User: The target is nitrous oxide reductase from Mesonia.

Target sequence: MKKLVAIFSFITLVSCSKEKQPIAYGEDSCDFCKMTIVDQIHGAEIVTDKGKVYKFDALECLIDFKHEMSKEKPEQFFTNHYLVPSELISAQTAVYLISENIPSPMGEFITAFPNREQAQKVQQEKGGAIYTWDEILDQQQN

Starting antibody Fv, with heavy (HC) and light (LC) chains each numbered sequentially: VH: EVQLQESGPSLVKPSQTLSLTCSVTGDSITSRSWNWIRKFPGNKLEYMGYIRKNGDTRYSPSLKSRISITRDTSKNQHYLQLNSVTSEDTATYYCASGTPGHSLLLDYWGQGTTLTVSS VL: DIVMTQSHKFMSTSVGHRVSITCKASQDIGNFLAWYQQKPGQSPKLLIYWAAFRYTGVPDRFTGSGSGTDFTLTISNVQSEDLADYFCQQYYSPSATFGGGTKLEIK

Computed backbone of the complex, before any changes:
Amino acid sequence: MKKLVAIFSFITLVSCSKEKQPIAYGEDSCDFCKMTIVDQIHGAEIVTDKGKVYKFDALECLIDFKHEMSKEKPEQFFTNHYLVPSELISAQTAVYLISENIPSPMGEFITAFPNREQAQKVQQEKGGAIYTWDEILDQQQN
Amino acid sequence: EVQLQESGPSLVKPSQTLSLTCSVTGDSITSRSWNWIRKFPGNKLEYMGYIRKNGDTRYSPSLKSRISITRDTSKNQHYLQLNSVTSEDTATYYCASGTPGHSLLLDYWGQGTTLTVSS
Amino acid sequence: DIVMTQSHKFMSTSVGHRVSITCKASQDIGNFLAWYQQKPGQSPKLLIYWAAFRYTGVPDRFTGSGSGTDFTLTISNVQSEDLADYFCQQYYSPSATFGGGTKLEIK
């Protein structure tokens, strides 16, 4: 008795999704200020409702770009963070430390952390004040 | 393109207050941070401070007790005030814009205005 | 304050040559270093940021290098219009500071 087992593995194509994209530091330009994105803990990214990705050299550039968007709806916001250079995390759930002892390319000293506990550990060493995403948006507006 | 022009007196007496105006064209003053820098006789540059897009100010520690930077968004102008001047405040004063998103990188500068402090 | 030192106040070169201008920080500033050019009778212009990246419109004969405390601006194939004062600036701290400047003369 011969058992015919046809094993077909189809490569599942990842369906078009609204995914963040890696930033090519030293190569990608900021979509707001047009300067090269160089700092691996301070960069940022927007993904729109249509899946378009915008990259920024700093969170403040992301915030300014967001306010100028008129034809596209930003849906997801990502930020580099202190703990893992080049990693992008949700900007909306991140915790922010403003400390003059953590320099940033924008000179606003805003640094993201995955959670409050990690931000507090660095705050004990570097000083400064801790903020939520909504508090950062408020503080960066006129 | 952004253009900046400093204006104010060329001579101020010791102990008086220096007041300078920076007039901006080509962009709104709420879109950038705005800086003051001075150049002493002998070619030394000194950073004085800035006003951010949200109106917050930051000053050099050596000047913090004497300096004020303000703005009038309806006139598209920002201002430097320096109290209790001495002859050591004689310099060429520049206003400058920070790059978009980079307050301390100074991409556009005014022509500069020379101010002498003398009795 | 972070002190920025440019050890050569004057340097002289000829058209087509290479010159290097140095800047030393009193503490580690990472890559938070900019270079400015000020031609006679003009305002300063931003040349280099993040120690090594040219600002928009800056010719590729201007290159920045270094990190930490020791930084260099190199001008290759020097042109007559490169006659200027060159200033380094740290922007590591909220109170930026400038180097004392280096005047480049062209023979």

Model: All structures and binding effects here are computed estimates, which only experiments could confirm.

User: What do HC R52I and N54D do together?

Model: The pair is predicted to be deleterious. In the starting template, HC Arg52 forms a salt bridge with target Glu108, and HC Asn54 hydrogen-bonds to target Gln139 and Asn142. The variant cannot be placed reliably. Removing a positive charge and adding a negative one may suit this acidic surface poorly, though neither swap can be blamed alone.

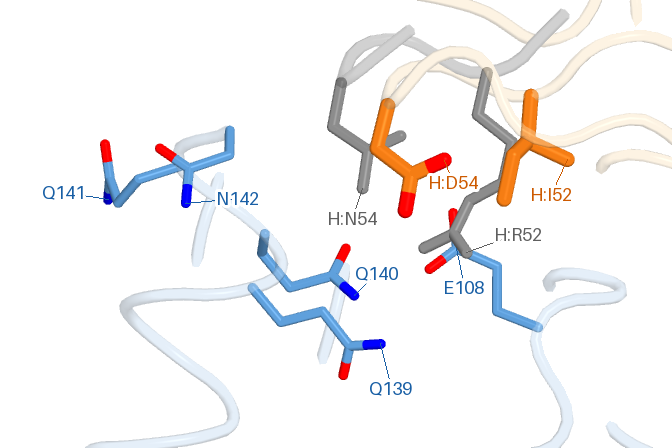
HC R52I and N54D, with old side chains in gray, new ones in orange, and target Glu108 and Gln139 through Asn142 in blue. Throughout, dashed lines are the polar contacts of just the one model drawn; the text follows the consensus of the predictions, so the two can differ.

User: What about HC S103I?

Model: It is predicted to be neutral, so the template stays. HC Ser103 hydrogen-bonds to target Glu108 and, backbone to backbone, to target Met106. Isoleucine only grazes both, and HC Asn54 loses its bond to target Gln139. The contacts do not explain why these losses cost so little.

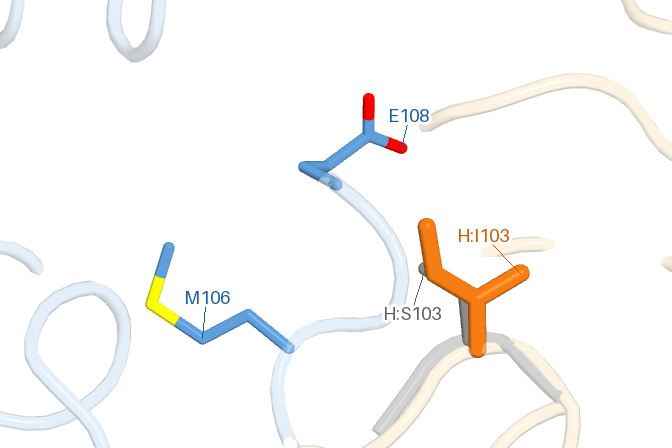
HC S103I beside target Met106 and Glu108.

User: And HC T30F with G101N?

Model: Predicted affinity decreases sharply. HC Thr30 lightly touches target Asn142, while HC Gly101 brushes target Cys61 and Met106. With both enlarged, no dependable binding arrangement emerges. Crowding is plausible, but it could arise at either site.

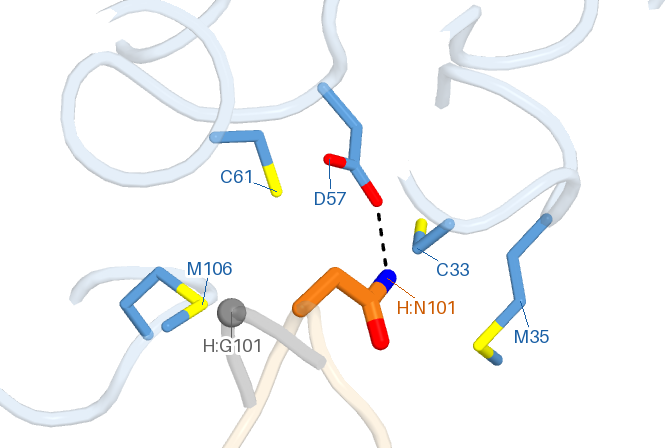
HC G101N among target Cys33, Met35, Asp57, Cys61 and Met106.

User: How does LC F53R fare?

Model: This variant is a much poorer predicted binder. LC Phe53 lies against target Gly26, Thr36 and Val38, whereas the arginine version has no trustworthy modelled complex. That uncharged patch probably accommodates a nonpolar side chain more readily than a charge that needs water or a partner.

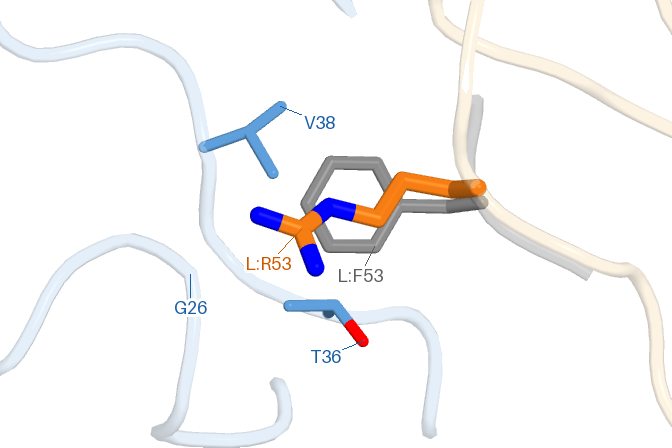
LC F53R with target Gly26, Thr36 and Val38.

User: What if LC F53L is combined with HC R58Y?

Model: Predicted affinity is about the same, and the template is unchanged. LC Leu53 retains only target Thr36 from the ring's contacts, and LC Trp50 loses its packing against target Asp39. HC Tyr58 merely skims target Glu100, where arginine made a salt bridge. That bridge seems dispensable, and a smaller nonpolar residue appears adequate at LC position 53 in this combination.

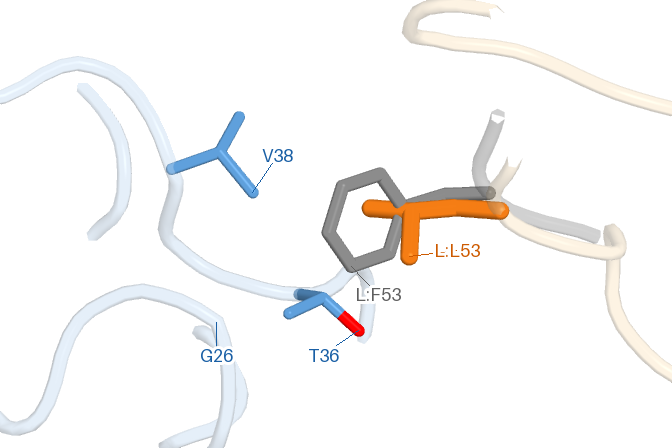
LC F53L with target Gly26, Thr36 and Val38.

User: What happens with LC S93K?

Model: Predicted affinity decreases. LC Ser93 hardly reaches target Phe109, and lysine adds a hydrogen bond to target Asn101. However, LC Pro94 loses contact with target Glu100, and HC Asn54 loses its bond to the target Gln139 backbone. The new bond may come at the expense of the fit elsewhere.

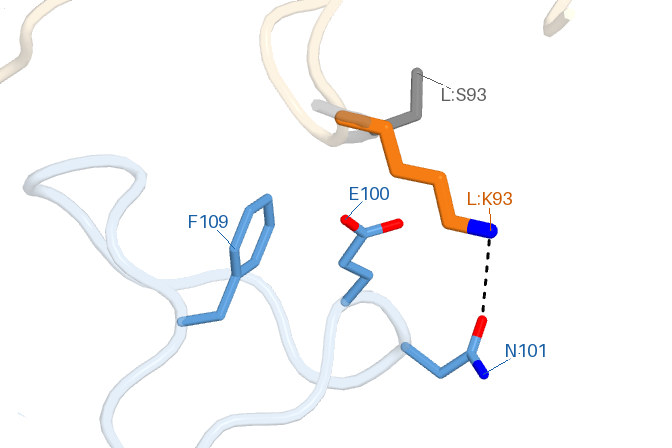
LC S93K near target Glu100, Asn101 and Phe109.

User: How about HC P100R with LC A96P?

Model: This pair is predicted to be beneficial and becomes the template. HC Pro100 rests on target Phe32 and Cys33; arginine keeps the Phe32 contact and adds a salt bridge to target Glu68. HC Leu104 also gains packing against target Gly107. LC position 96 makes no consistent target contact before or after, so the bridge is a plausible explanation, although this variant does not separate the swaps.

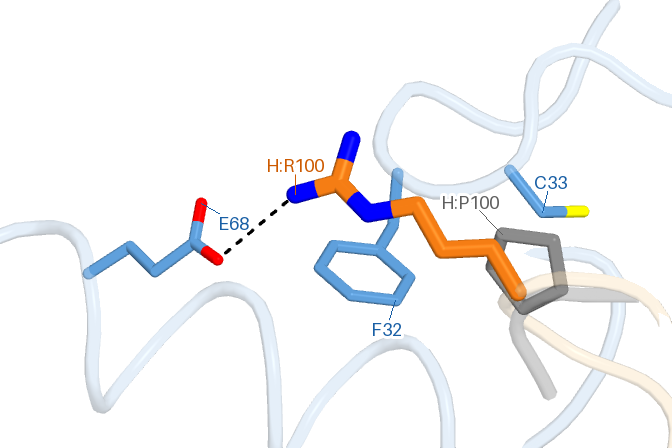
HC P100R with target Phe32, Cys33 and Glu68.

User: What does LC Y49S do?

Model: It is predicted to be strongly deleterious. LC Tyr49, a framework residue, presses against target Met35 and hydrogen-bonds to target Thr36. With serine, the antibody's placement becomes uncertain. Serine keeps a hydroxyl but is probably too short to replace either the ring's packing or its reach.

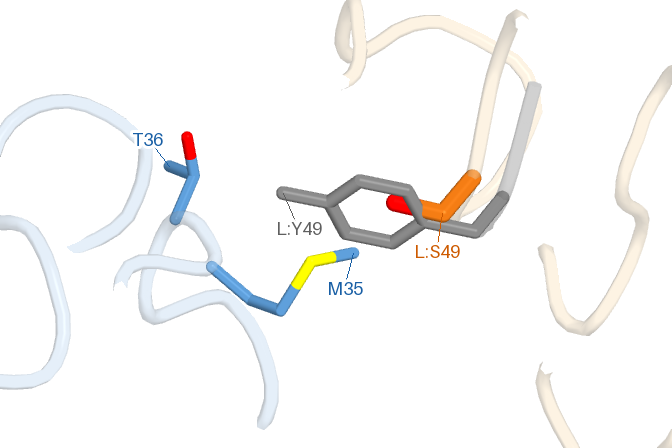
LC Y49S beside target Met35 and Thr36.

User: And LC Y49R together with HC G101Q?

Model: The result is a far poorer predicted binder, with no reliable model of its contacts. It gives up the tyrosine that engages target Met35 and Thr36, and adds bulk where HC Gly101 sits near target Cys33, Cys61 and Met106. Either change could be responsible.

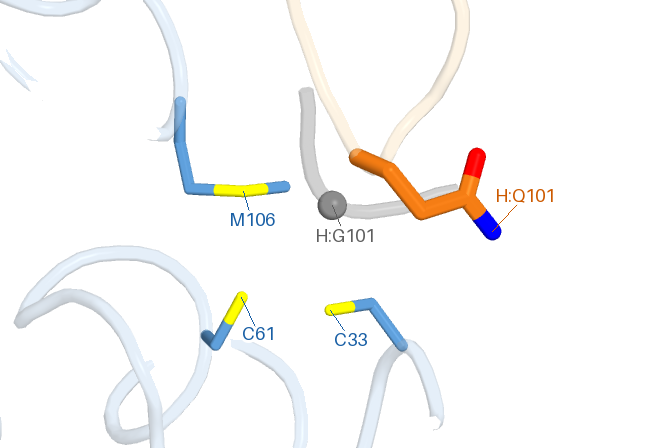
HC G101Q among target Cys33, Cys61 and Met106.

User: What is the effect of HC H102K?

Model: Predicted affinity increases, and the swap joins the template. HC His102 touches target Pro105 and hydrogen-bonds to its backbone, while lysine lies against target Met106 instead. That exchange alone does not explain the gain, though a flexible, positive side chain may suit the acidic surroundings.

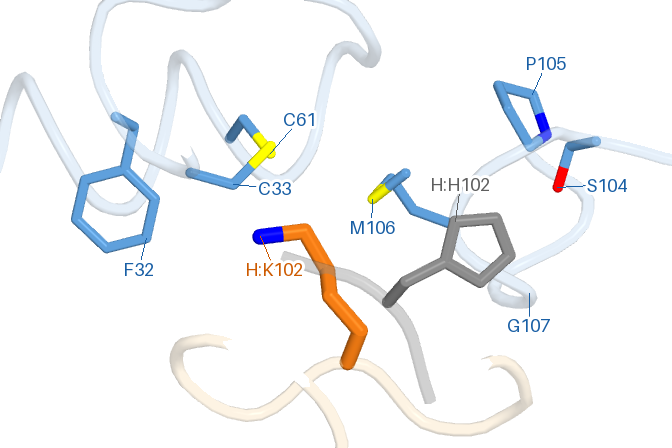
HC H102K with target Phe32, Cys33, Cys61 and Ser104 through Gly107.

User: How does HC R58I compare?

Model: It is predicted to be neutral and is not carried forward. The salt bridge from HC Arg58 to target Glu100 disappears, and isoleucine finds no lasting contact. As with tyrosine here, the bridge seems to add little, perhaps because water competes for both charges.

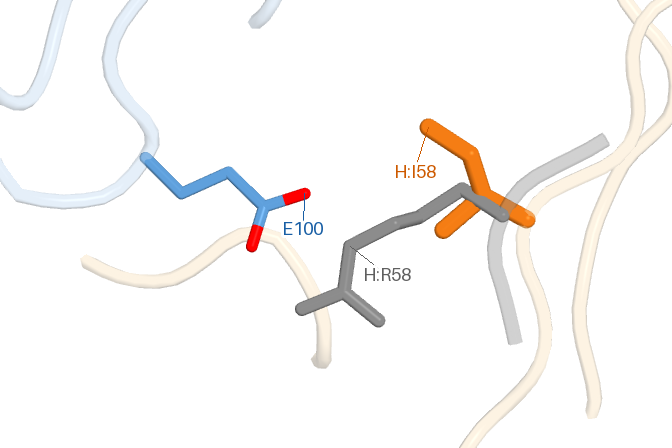
HC R58I near target Glu100.

User: What about HC T99P?

Model: This variant is a much better predicted binder and becomes the template. HC Thr99 only brushes target Met35 in the preceding template, whereas proline packs against it. HC Asn54 also gains packing with target Asn142. Proline's nonpolar ring suits methionine, and its restricted backbone may hold the HC CDR3 loop in a favorable shape.

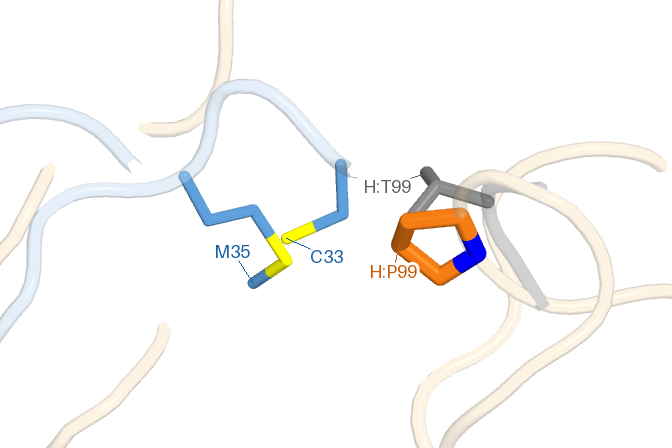
HC T99P beside target Cys33 and Met35.

User: What if HC R100P restores the original proline there?

Model: Predicted affinity decreases steeply. HC Arg100 contacts target Phe32 and Cys33, hydrogen-bonds to the backbone of that phenylalanine, and pairs with target Glu68. Proline keeps only the packing on target Phe32, while HC Thr30 and Lys53 lose contacts with target Asn142. This single swap isolates the arginine and supports its importance in the current template.

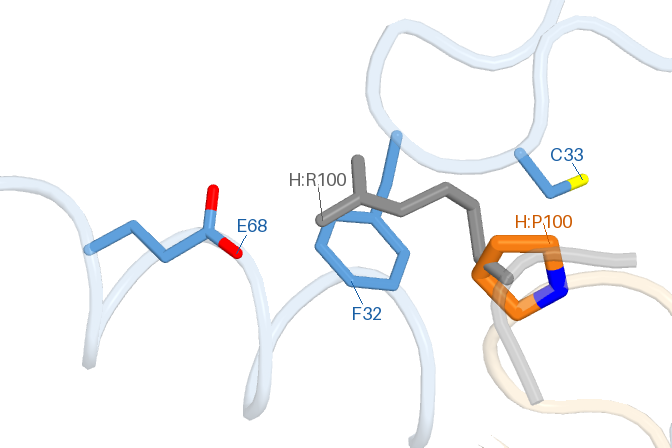
HC R100P with target Phe32, Cys33 and Glu68.

User: How does LC Y55G turn out?

Model: The swap is predicted to be deleterious. LC Tyr55 leans on target Met35, and glycine has no side chain to maintain that contact. It probably leaves the methionine less enclosed.

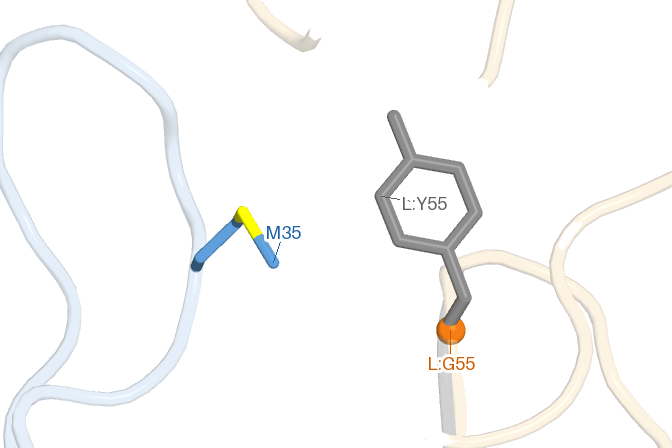
LC Y55G next to target Met35.

User: And HC T30V with S103M?

Model: Together they give a poorer predicted binder. HC Val30 touches target Phe32, replacing threonine's backbone hydrogen bond to target Asn142. HC Met103 keeps the backbone bond to target Met106 but shifts its packing to target Gly107 and Glu108. HC Arg32 gains a salt bridge to target Asp64 and contacts with target Glu60 and Glu108, while HC Lys53 and Lys102 both lose their bridges to that aspartate. HC Lys102 also leaves target Glu60, which it touches in this template. The rearranged charge pairs may be less favorable, but neither swap can be singled out.

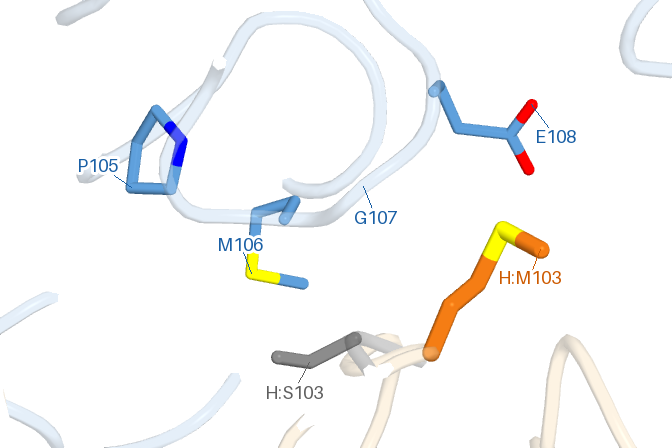
HC S103M along target Pro105, Met106, Gly107 and Glu108.

User: What does HC P99F do?

Model: It is predicted to be strongly deleterious. Phenylalanine contacts target Met35 just as proline does, so the contacts do not explain the drop. Since proline also outperforms threonine, its compact shape or backbone constraint probably matters more than nonpolar surface alone.

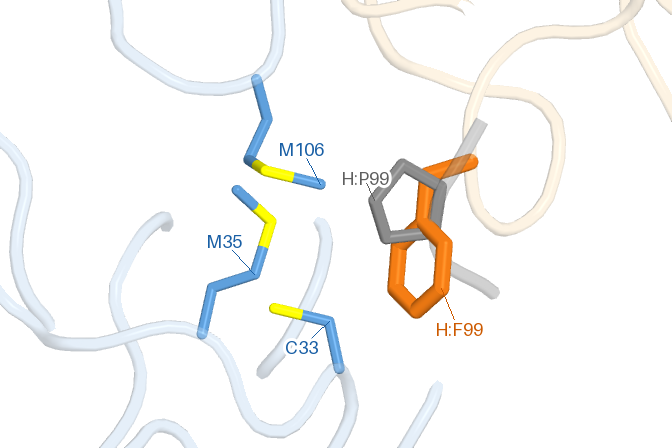
HC P99F with target Cys33, Met35 and Met106.

User: Which design is best overall?

Model: The template carrying HC T99P, P100R and H102K with LC A96P is best. It is a far better predicted binder than the start, and its interface is modelled with confidence.

Its sequence is: VH: EVQLQESGPSLVKPSQTLSLTCSVTGDSITSRSWNWIRKFPGNKLEYMGYIRKNGDTRYSPSLKSRISITRDTSKNQHYLQLNSVTSEDTATYYCASGPRGKSLLLDYWGQGTTLTVSS VL: DIVMTQSHKFMSTSVGHRVSITCKASQDIGNFLAWYQQKPGQSPKLLIYWAAFRYTGVPDRFTGSGSGTDFTLTISNVQSEDLADYFCQQYYSPSPTFGGGTKLEIK

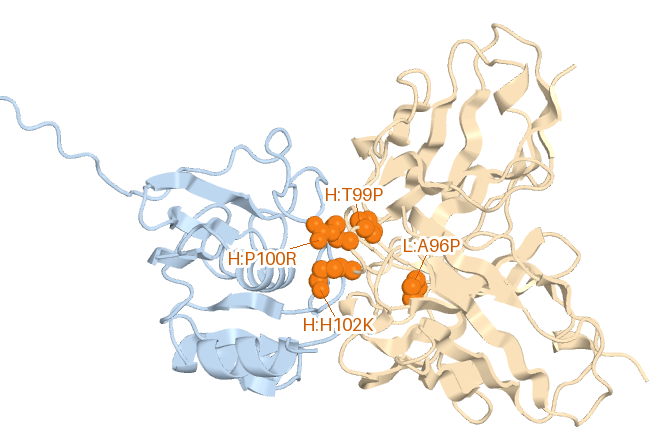
The whole final complex, with the target in pale blue, the antibody in pale orange, and side chains that differ from the start as orange spheres.

User: What does this target want from a binder?

Model: The predictions favor rings around target Met35: proline at HC position 99 and tyrosines at LC positions 49 and 55. Nearby, LC position 53 suits a nonpolar side chain facing target Thr36 and Val38. LC Phe32, Tyr91 and Tyr92 cover target Pro103 through Pro105, though no variant tests them.

They also favor long, positive side chains facing the target's acidic helical residues. HC Arg100 pairs with target Glu68, and HC Lys102 joins HC Lys53 at target Asp64 in the final model. HC Arg52 opposite target Glu108 looks worth keeping, although that evidence comes from a double swap. HC Arg58 appears replaceable despite its salt bridge.

The predictions argue against shrinking the tyrosines around target Met35, placing arginine at LC position 53 or lysine at LC position 93, and putting a bulky aromatic at HC position 99. HC Gly101 is safest left small, with the caveat that both of its replacements come alongside another swap.